Client: The target is the acetolactate synthase small subunit from Pyropia yezoensis. How does a minibinder cover a greasy patch on its helices while accommodating both acids and bases around the rim?

Target: MKHTLSVLVQDEAGVLSRISGLFARRGFNIASLAVGPAEQIGVSRITMVVQGDNRTIEQLTKQLYKLVNILNVQDVTNIPSVERELMLIKIQINSQTRTEALEIVRIFRAKIVDIAEDLLIIEVTGDPGKIVAIEQLLTKFGIIEIARTGKILLVRTSKINTEYLKNRVVAYGT

Starting binder: DPDGPREKFRELVEIYISTDFDEETRRRILRKFDKALDEIDDDSDESYFRVLAEFLLEVREYAARNQ

Predicted complex (target, then binder):
């Protein structure tokens, strides 16, 4: 079972090493980790996906809070969120498969960021379903390399606030 | 609608299965995909991609069983 945690940390030397050491000592299985600056200067947000049950996540949360630099830990697994990831994927192509590959790129609104006679590098951004779907489709061509950022997320506003904002930006929404 | 999201997503499945199955089986797979798309109620890109990702796994498993 996968859990998604949103963690706010103070940016200080060694904070990632301490988090990494915790995971190694306790055997937590991390599926992905994305780190970047948060809204406050000197604060970073970590989005992590962890394999484990509810008890595992409770233990991880307690252990994280023992670290001095941890400001907040939120389990957002079942909270409505906006999730995004960027993937670069290198595939094999040839004269017979090039058109099909380009059609997939077009439909996904992905970008070709490198092209050679027999290779294509595609950049795609989107929600987890979009990333999984394009990766699966591209397996037929032969995947050479993948680089993924891991997902980042923000929790959605309330249902009422989300609908209100859509109406205010209305010109481009359904 | 030839330019609508349903037709574009059907095209992706057609590309995926183009060489793996006989014509009757491909048509049956596409009909199953159409039924899966019918269950989308919010017409969002997220829902289309989720349904597609789940469906492609089912097709891959089907292909593995029938080699």
């Amino acid at each position: 079972m996968k859990h998604t945690l949103s963690v706010l940390v103070q940016d200080e030397a060694g904070v990632l090493s301490r988090i990494s050491g915790l995971f190694a000592r306790r055997g937590f299985n991390i599926a992905s980790l994305a780190v970047g600056p948060a809204e406050q200067i000197g604060v970073s947000r970590i989005t992590m996906v962890v394999q484990g049950d509810n008890r595992t996540i409770e233990q991880l949360t307690k252990q994280l809070y023992k670290l001095v630099n941890i400001l907040n830990v939120q389990d957002v697994t079942n909270i409505p969120s906006v999730e995004r990831e960027l993937m670069l994927i290198k595939i094999q192509i040839n004269s017979q498969t090039r058109t099909e590959a380009l059609e997939i790129v077009r439909i996904f609104r992905a970008k070709i960021v490198d092209i050679a006679e027999d290779l294509l590098i595609i950049e795609v951004t989107g929600d987890p379903g979009k990333i999984v779907a394009i990766e699966q489709l591209l397996t037929k061509f032969g995947i050479i390399e993948i680089a993924r950022t891991g997902k980042i997320l923000l929790v959605r506003t309330s249902k009422i606030n989300t609908e209100y904002l859509k109406n205010r930006v209305v010109a481009y929404g359904t | 609608d030839p330019d609508g999201p349903r037709e574009k997503f059907r095209e992706l499945v057609e590309i995926y299965i183009s060489t793996d199955f006989d014509e009757e089986t491909r048509r049956r797979i596409l009909r199953k995909f159409d039924k899966a798309l019918d269950e989308i109620d919010d017409d969002s890109d997220e829902s289309y991609f989720r349904v597609l990702a789940e469906f492609l796994l089912e097709v891959r498993e089907y292909a593995a069983r029938n080699q």

Consultant: Mutants of this 67-residue binder let us compare options; any residue numbered above 67 is the target's. Every structure and outcome here is computed rather than measured.

Client: Binder Asp45 forms a salt bridge with target Arg109, and Ala53 rests against Val132 and Ala133. Tell me what D45W+A53I does to affinity.

Consultant: Lowers it, by prediction, leaving no reliable binding pose. The lost charge pair or crowding by branched isoleucine could be responsible.

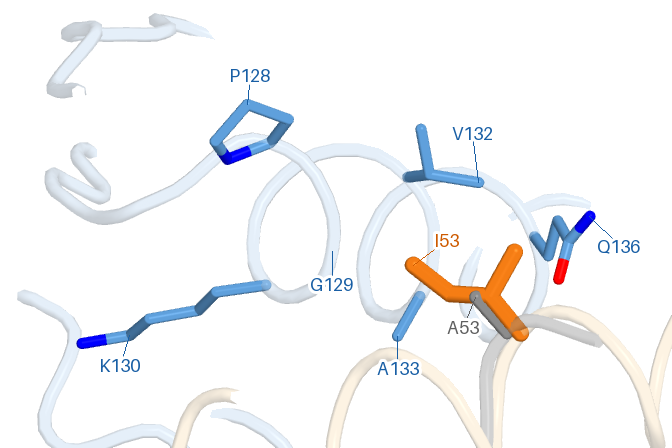
A53I overlaid on the earlier pose near Val132 and Ala133, with the old side chain gray, the new one orange and target residues blue. In every panel, a dashed line is a polar contact in that particular model; some don't hold up in repeat predictions, and the text doesn't count them.

Client: Lys8 touches target Ile107 near the like-charged Arg106, while Tyr16 contacts Leu137. Sort K8W+Y16A: stronger binder, weaker binder, or no change.

Consultant: Weaker, as modelled, with uncertain placement. Alanine probably uncovers Leu137, though the bulky tryptophan may also interfere.

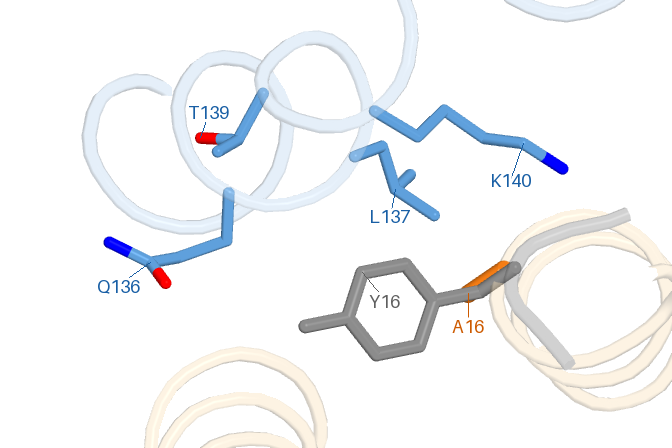
Y16A beside target Leu137 and Lys140.

Client: Phe49 lies against target Phe108, Gly129 and Lys130. Should F49E go into affinity maturation?

Consultant: No; it is predicted to undermine binding, and no clear pose emerges. Glutamate likely sacrifices aromatic packing and puts charge where shedding water is costly.

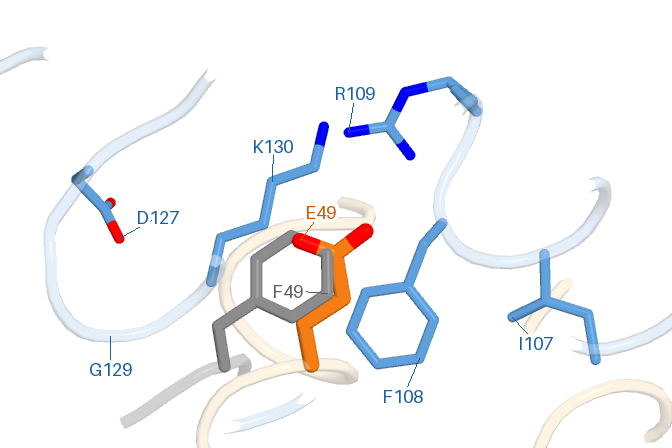
F49E among target Phe108, Gly129 and Lys130.

Client: Consider I15Y+L56T. Ile15 contacts target Glu100, Glu103 and Ile104, its backbone hydrogen-bonding to Lys140; Leu56 meets Gln136 and Leu137. Does this raise, lower or preserve binding?

Consultant: Lowers predicted binding, with no dependable contacts to inspect. Tyrosine may be too large, or threonine too short and polar.

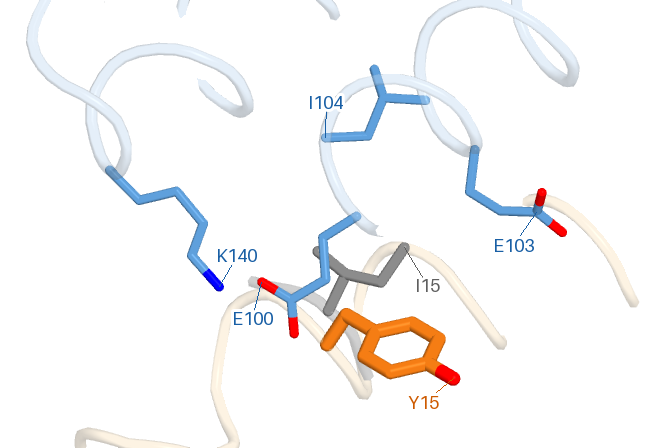
I15Y overlaid on the earlier pose near target Glu100, Glu103 and Ile104.

Client: Glu46 pairs with target Arg84 and Arg156 but also touches acidic Asp127. What does E46Y do to affinity?

Consultant: Computed affinity falls, and the pose becomes doubtful. Neutral tyrosine cannot form those salt bridges, which apparently outweigh any repulsion from Asp127.

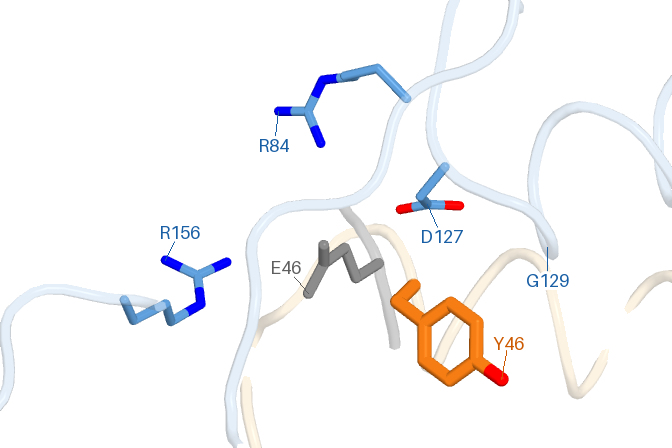
E46Y with target Arg84, Asp127 and Arg156.

Client: F49W+A53Q enlarges both the ring against target Phe108 and the methyl group against Val132 and Ala133. Stronger, weaker or unchanged?

Consultant: Weaker in the prediction, without a settled pose. Both mutants enlarging Ala53 lose ground, suggesting limited room there, but neither isolates that position.

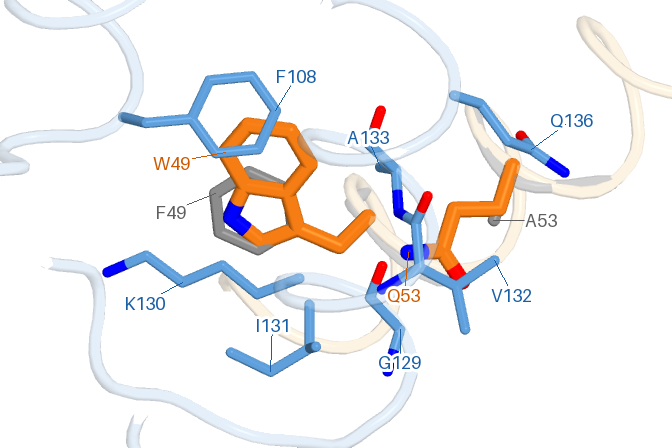
F49W+A53Q overlaid on the earlier pose near target Phe108, Val132 and Ala133.

Client: Leu52 covers target Ala133, and Leu56 covers Gln136 and Leu137. Should L52E+L56H go forward?

Consultant: No; expected binding drops, and placement is unreliable. These leucines sit a turn apart on the binder's third helix, so polar replacements plausibly disrupt a continuous hydrophobic strip.

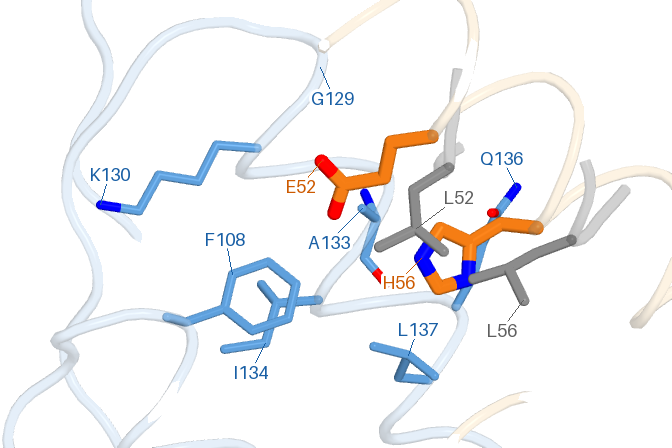
L52E+L56H overlaid on the earlier pose near target Ala133, Gln136 and Leu137.

Client: Consider L12E+F49V. Leu12 nestles among target Ile104, Ile107, Phe108 and Leu137, and Phe49 shares Phe108. How does binding respond?

Consultant: Modelled binding declines, with no convincing complex. Burying a carboxylate and shrinking the aromatic side chain could each contribute.

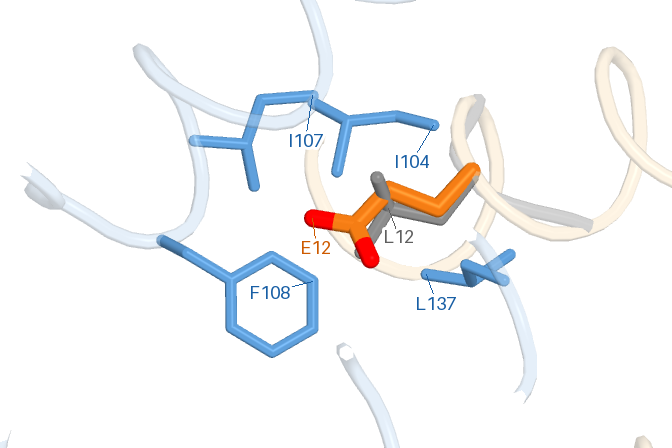
L12E overlaid on the earlier pose among target Ile104, Ile107, Phe108 and Leu137.

Client: Tyr16 and Leu56 both reach target Leu137. Tell me what Y16S+L56N does to affinity.

Consultant: Lowers it, the prediction says, and leaves the pose unresolved. Small polar groups probably cover Leu137 poorly. The starting binder remains the running best.

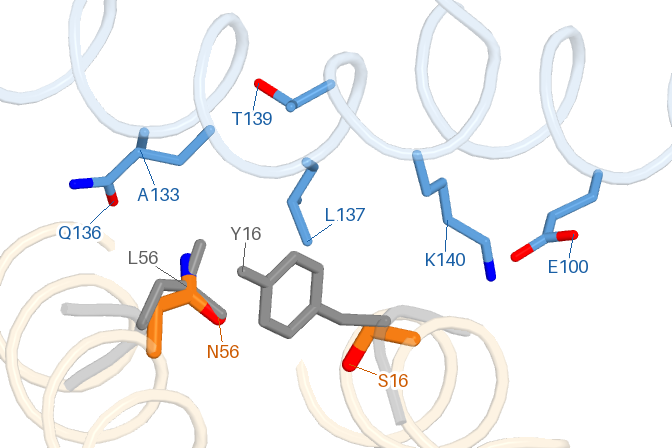
Y16S+L56N around target Gln136 and Leu137.

Client: Phe49 sits against target Phe108, Gly129 and Lys130, whereas Leu57 only grazes Gln136. Sort F49W+L57G: stronger, weaker or unchanged.

Consultant: A stronger predicted binder, and now the running best. Trp49 keeps those neighbours and adds Asp127, while Gly57 remains marginal. Elsewhere, Glu11 loses its packing against Glu103, and Leu12 against Ile104. The broader ring may cover more surface, but its effect cannot be separated from glycine's.

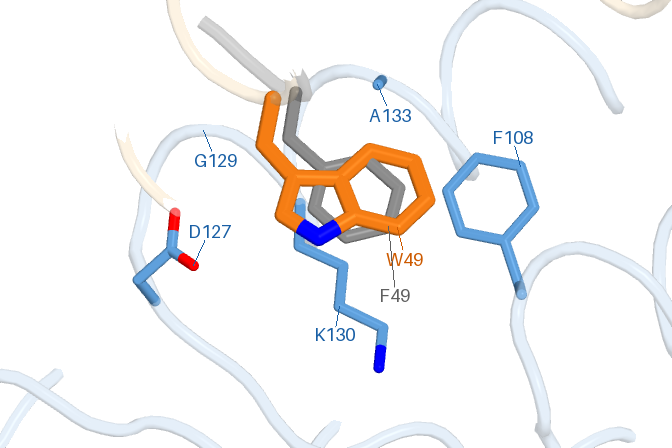
F49W against target Phe108, Asp127, Gly129 and Lys130.

Client: In that design, Glu11 on the first helix touches target Ile107 and lies near Glu103. Should E11R go into maturation?

Consultant: Yes; predicted binding rises greatly, making this the running best. Arg11 contacts both residues and forms a salt bridge with Glu103. Leu12 regains Ile104, and Ile15 gains contact with Glu103. Turning repulsion into attraction likely seats the helix better.

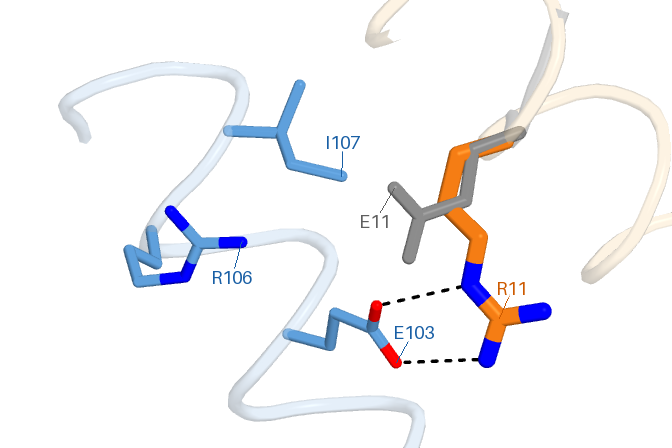
E11R near target Glu103, Arg106 and Ile107.

Client: Consider P5K+D20M. Neither Pro5, in the first helix, nor Asp20, in a loop, consistently touches the target. Is binding raised, lowered or preserved?

Consultant: Raised, as computed, so both join the running best. Neither new residue makes lasting contact either, so the contacts leave this gain unexplained.

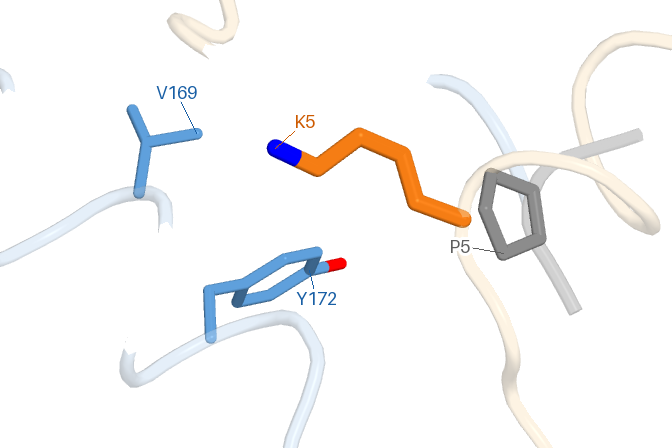
P5K with target Val169 and Tyr172.

Client: Gly4, in a loop, has no regular target partner. What does G4E do to affinity?

Consultant: Leaves predicted affinity about the same, so it is not kept. Glu4 finds no partner either and presumably faces water.

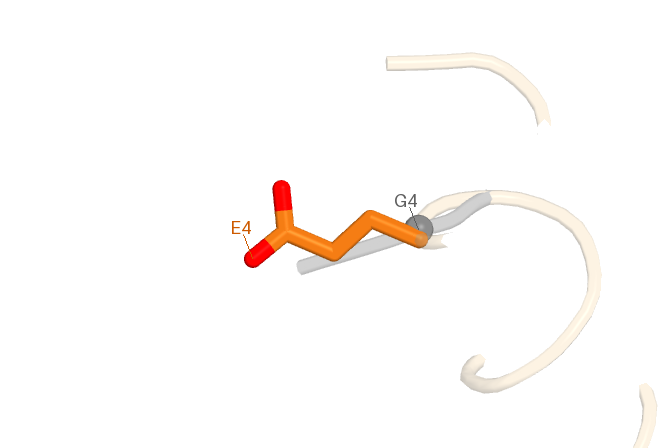
G4E, with no target residue near enough to draw.

Client: Leu12 occupies the target's Ile104, Ile107, Phe108 and Leu137 cluster. Is L12F stronger, weaker or unchanged?

Consultant: Far weaker by prediction, with no trustworthy pose. Phenylalanine is hydrophobic too, so the likely trouble is fitting its larger, rigid ring.

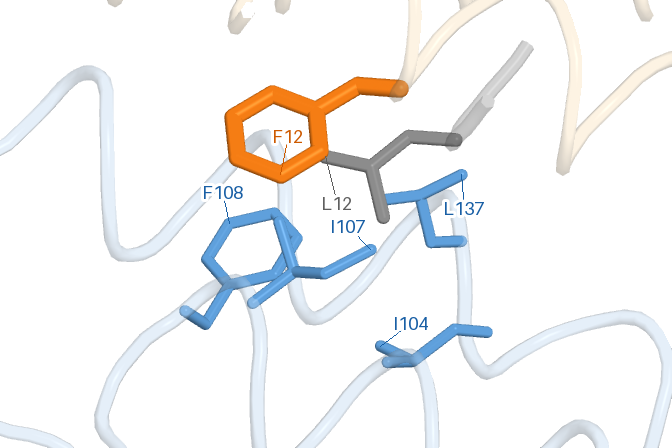
L12F among target Ile104, Ile107, Phe108 and Leu137.

Client: Leu56 leans on target Gln136 and Leu137. Should L56K go forward?

Consultant: No; modelled binding drops sharply, and the binder cannot be placed reliably. Lysine probably brings charge into a contact suited to hydrocarbon, consistent with the paired mutants carrying threonine, histidine or asparagine here.

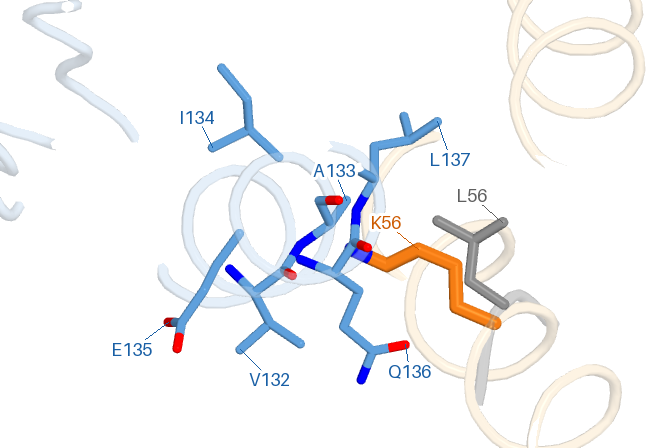
L56K overlaid on the earlier pose near target Gln136 and Leu137.

Client: Which design ranks highest overall?

Consultant: P5K+E11R+D20M+F49W+L57G, with a confidently modelled interface and far better predicted binding than the start: DPDGKREKFRRLVEIYISTMFDEETRRRILRKFDKALDEIDDDSDESYWRVLAEFLGEVREYAARNQ

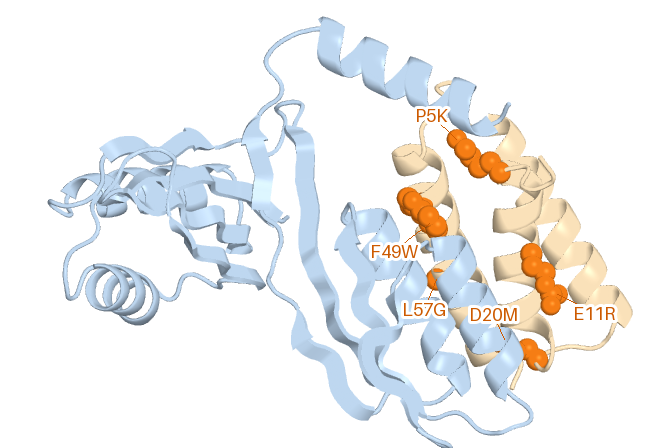
The final complex, with the target pale blue, the binder pale orange and mutated side chains as orange spheres.

Client: So what does this target want from a binder?

Consultant: The predictions favor a closely fitted hydrophobic centre spanning two binder helices. Leu12 fills the cluster around target Phe108, and Leu56 covers Leu137. Position 49 suits an aromatic ring, with tryptophan in the best design. Ile15, Tyr16, Leu52 and a small Ala53 complete the surface, although evidence for them comes only from paired mutations.

Around the rim, they favor complementary partners: Arg11 for target Glu103, Glu46 for Arg84 and Arg156, and hydrogen bonds from Ser18 and the Ile15 backbone to Lys140. They argue against charged or polar replacements in the centre, an acid at 11, losing the acid at 46, a ring at 12 and, more tentatively, extra bulk at 53.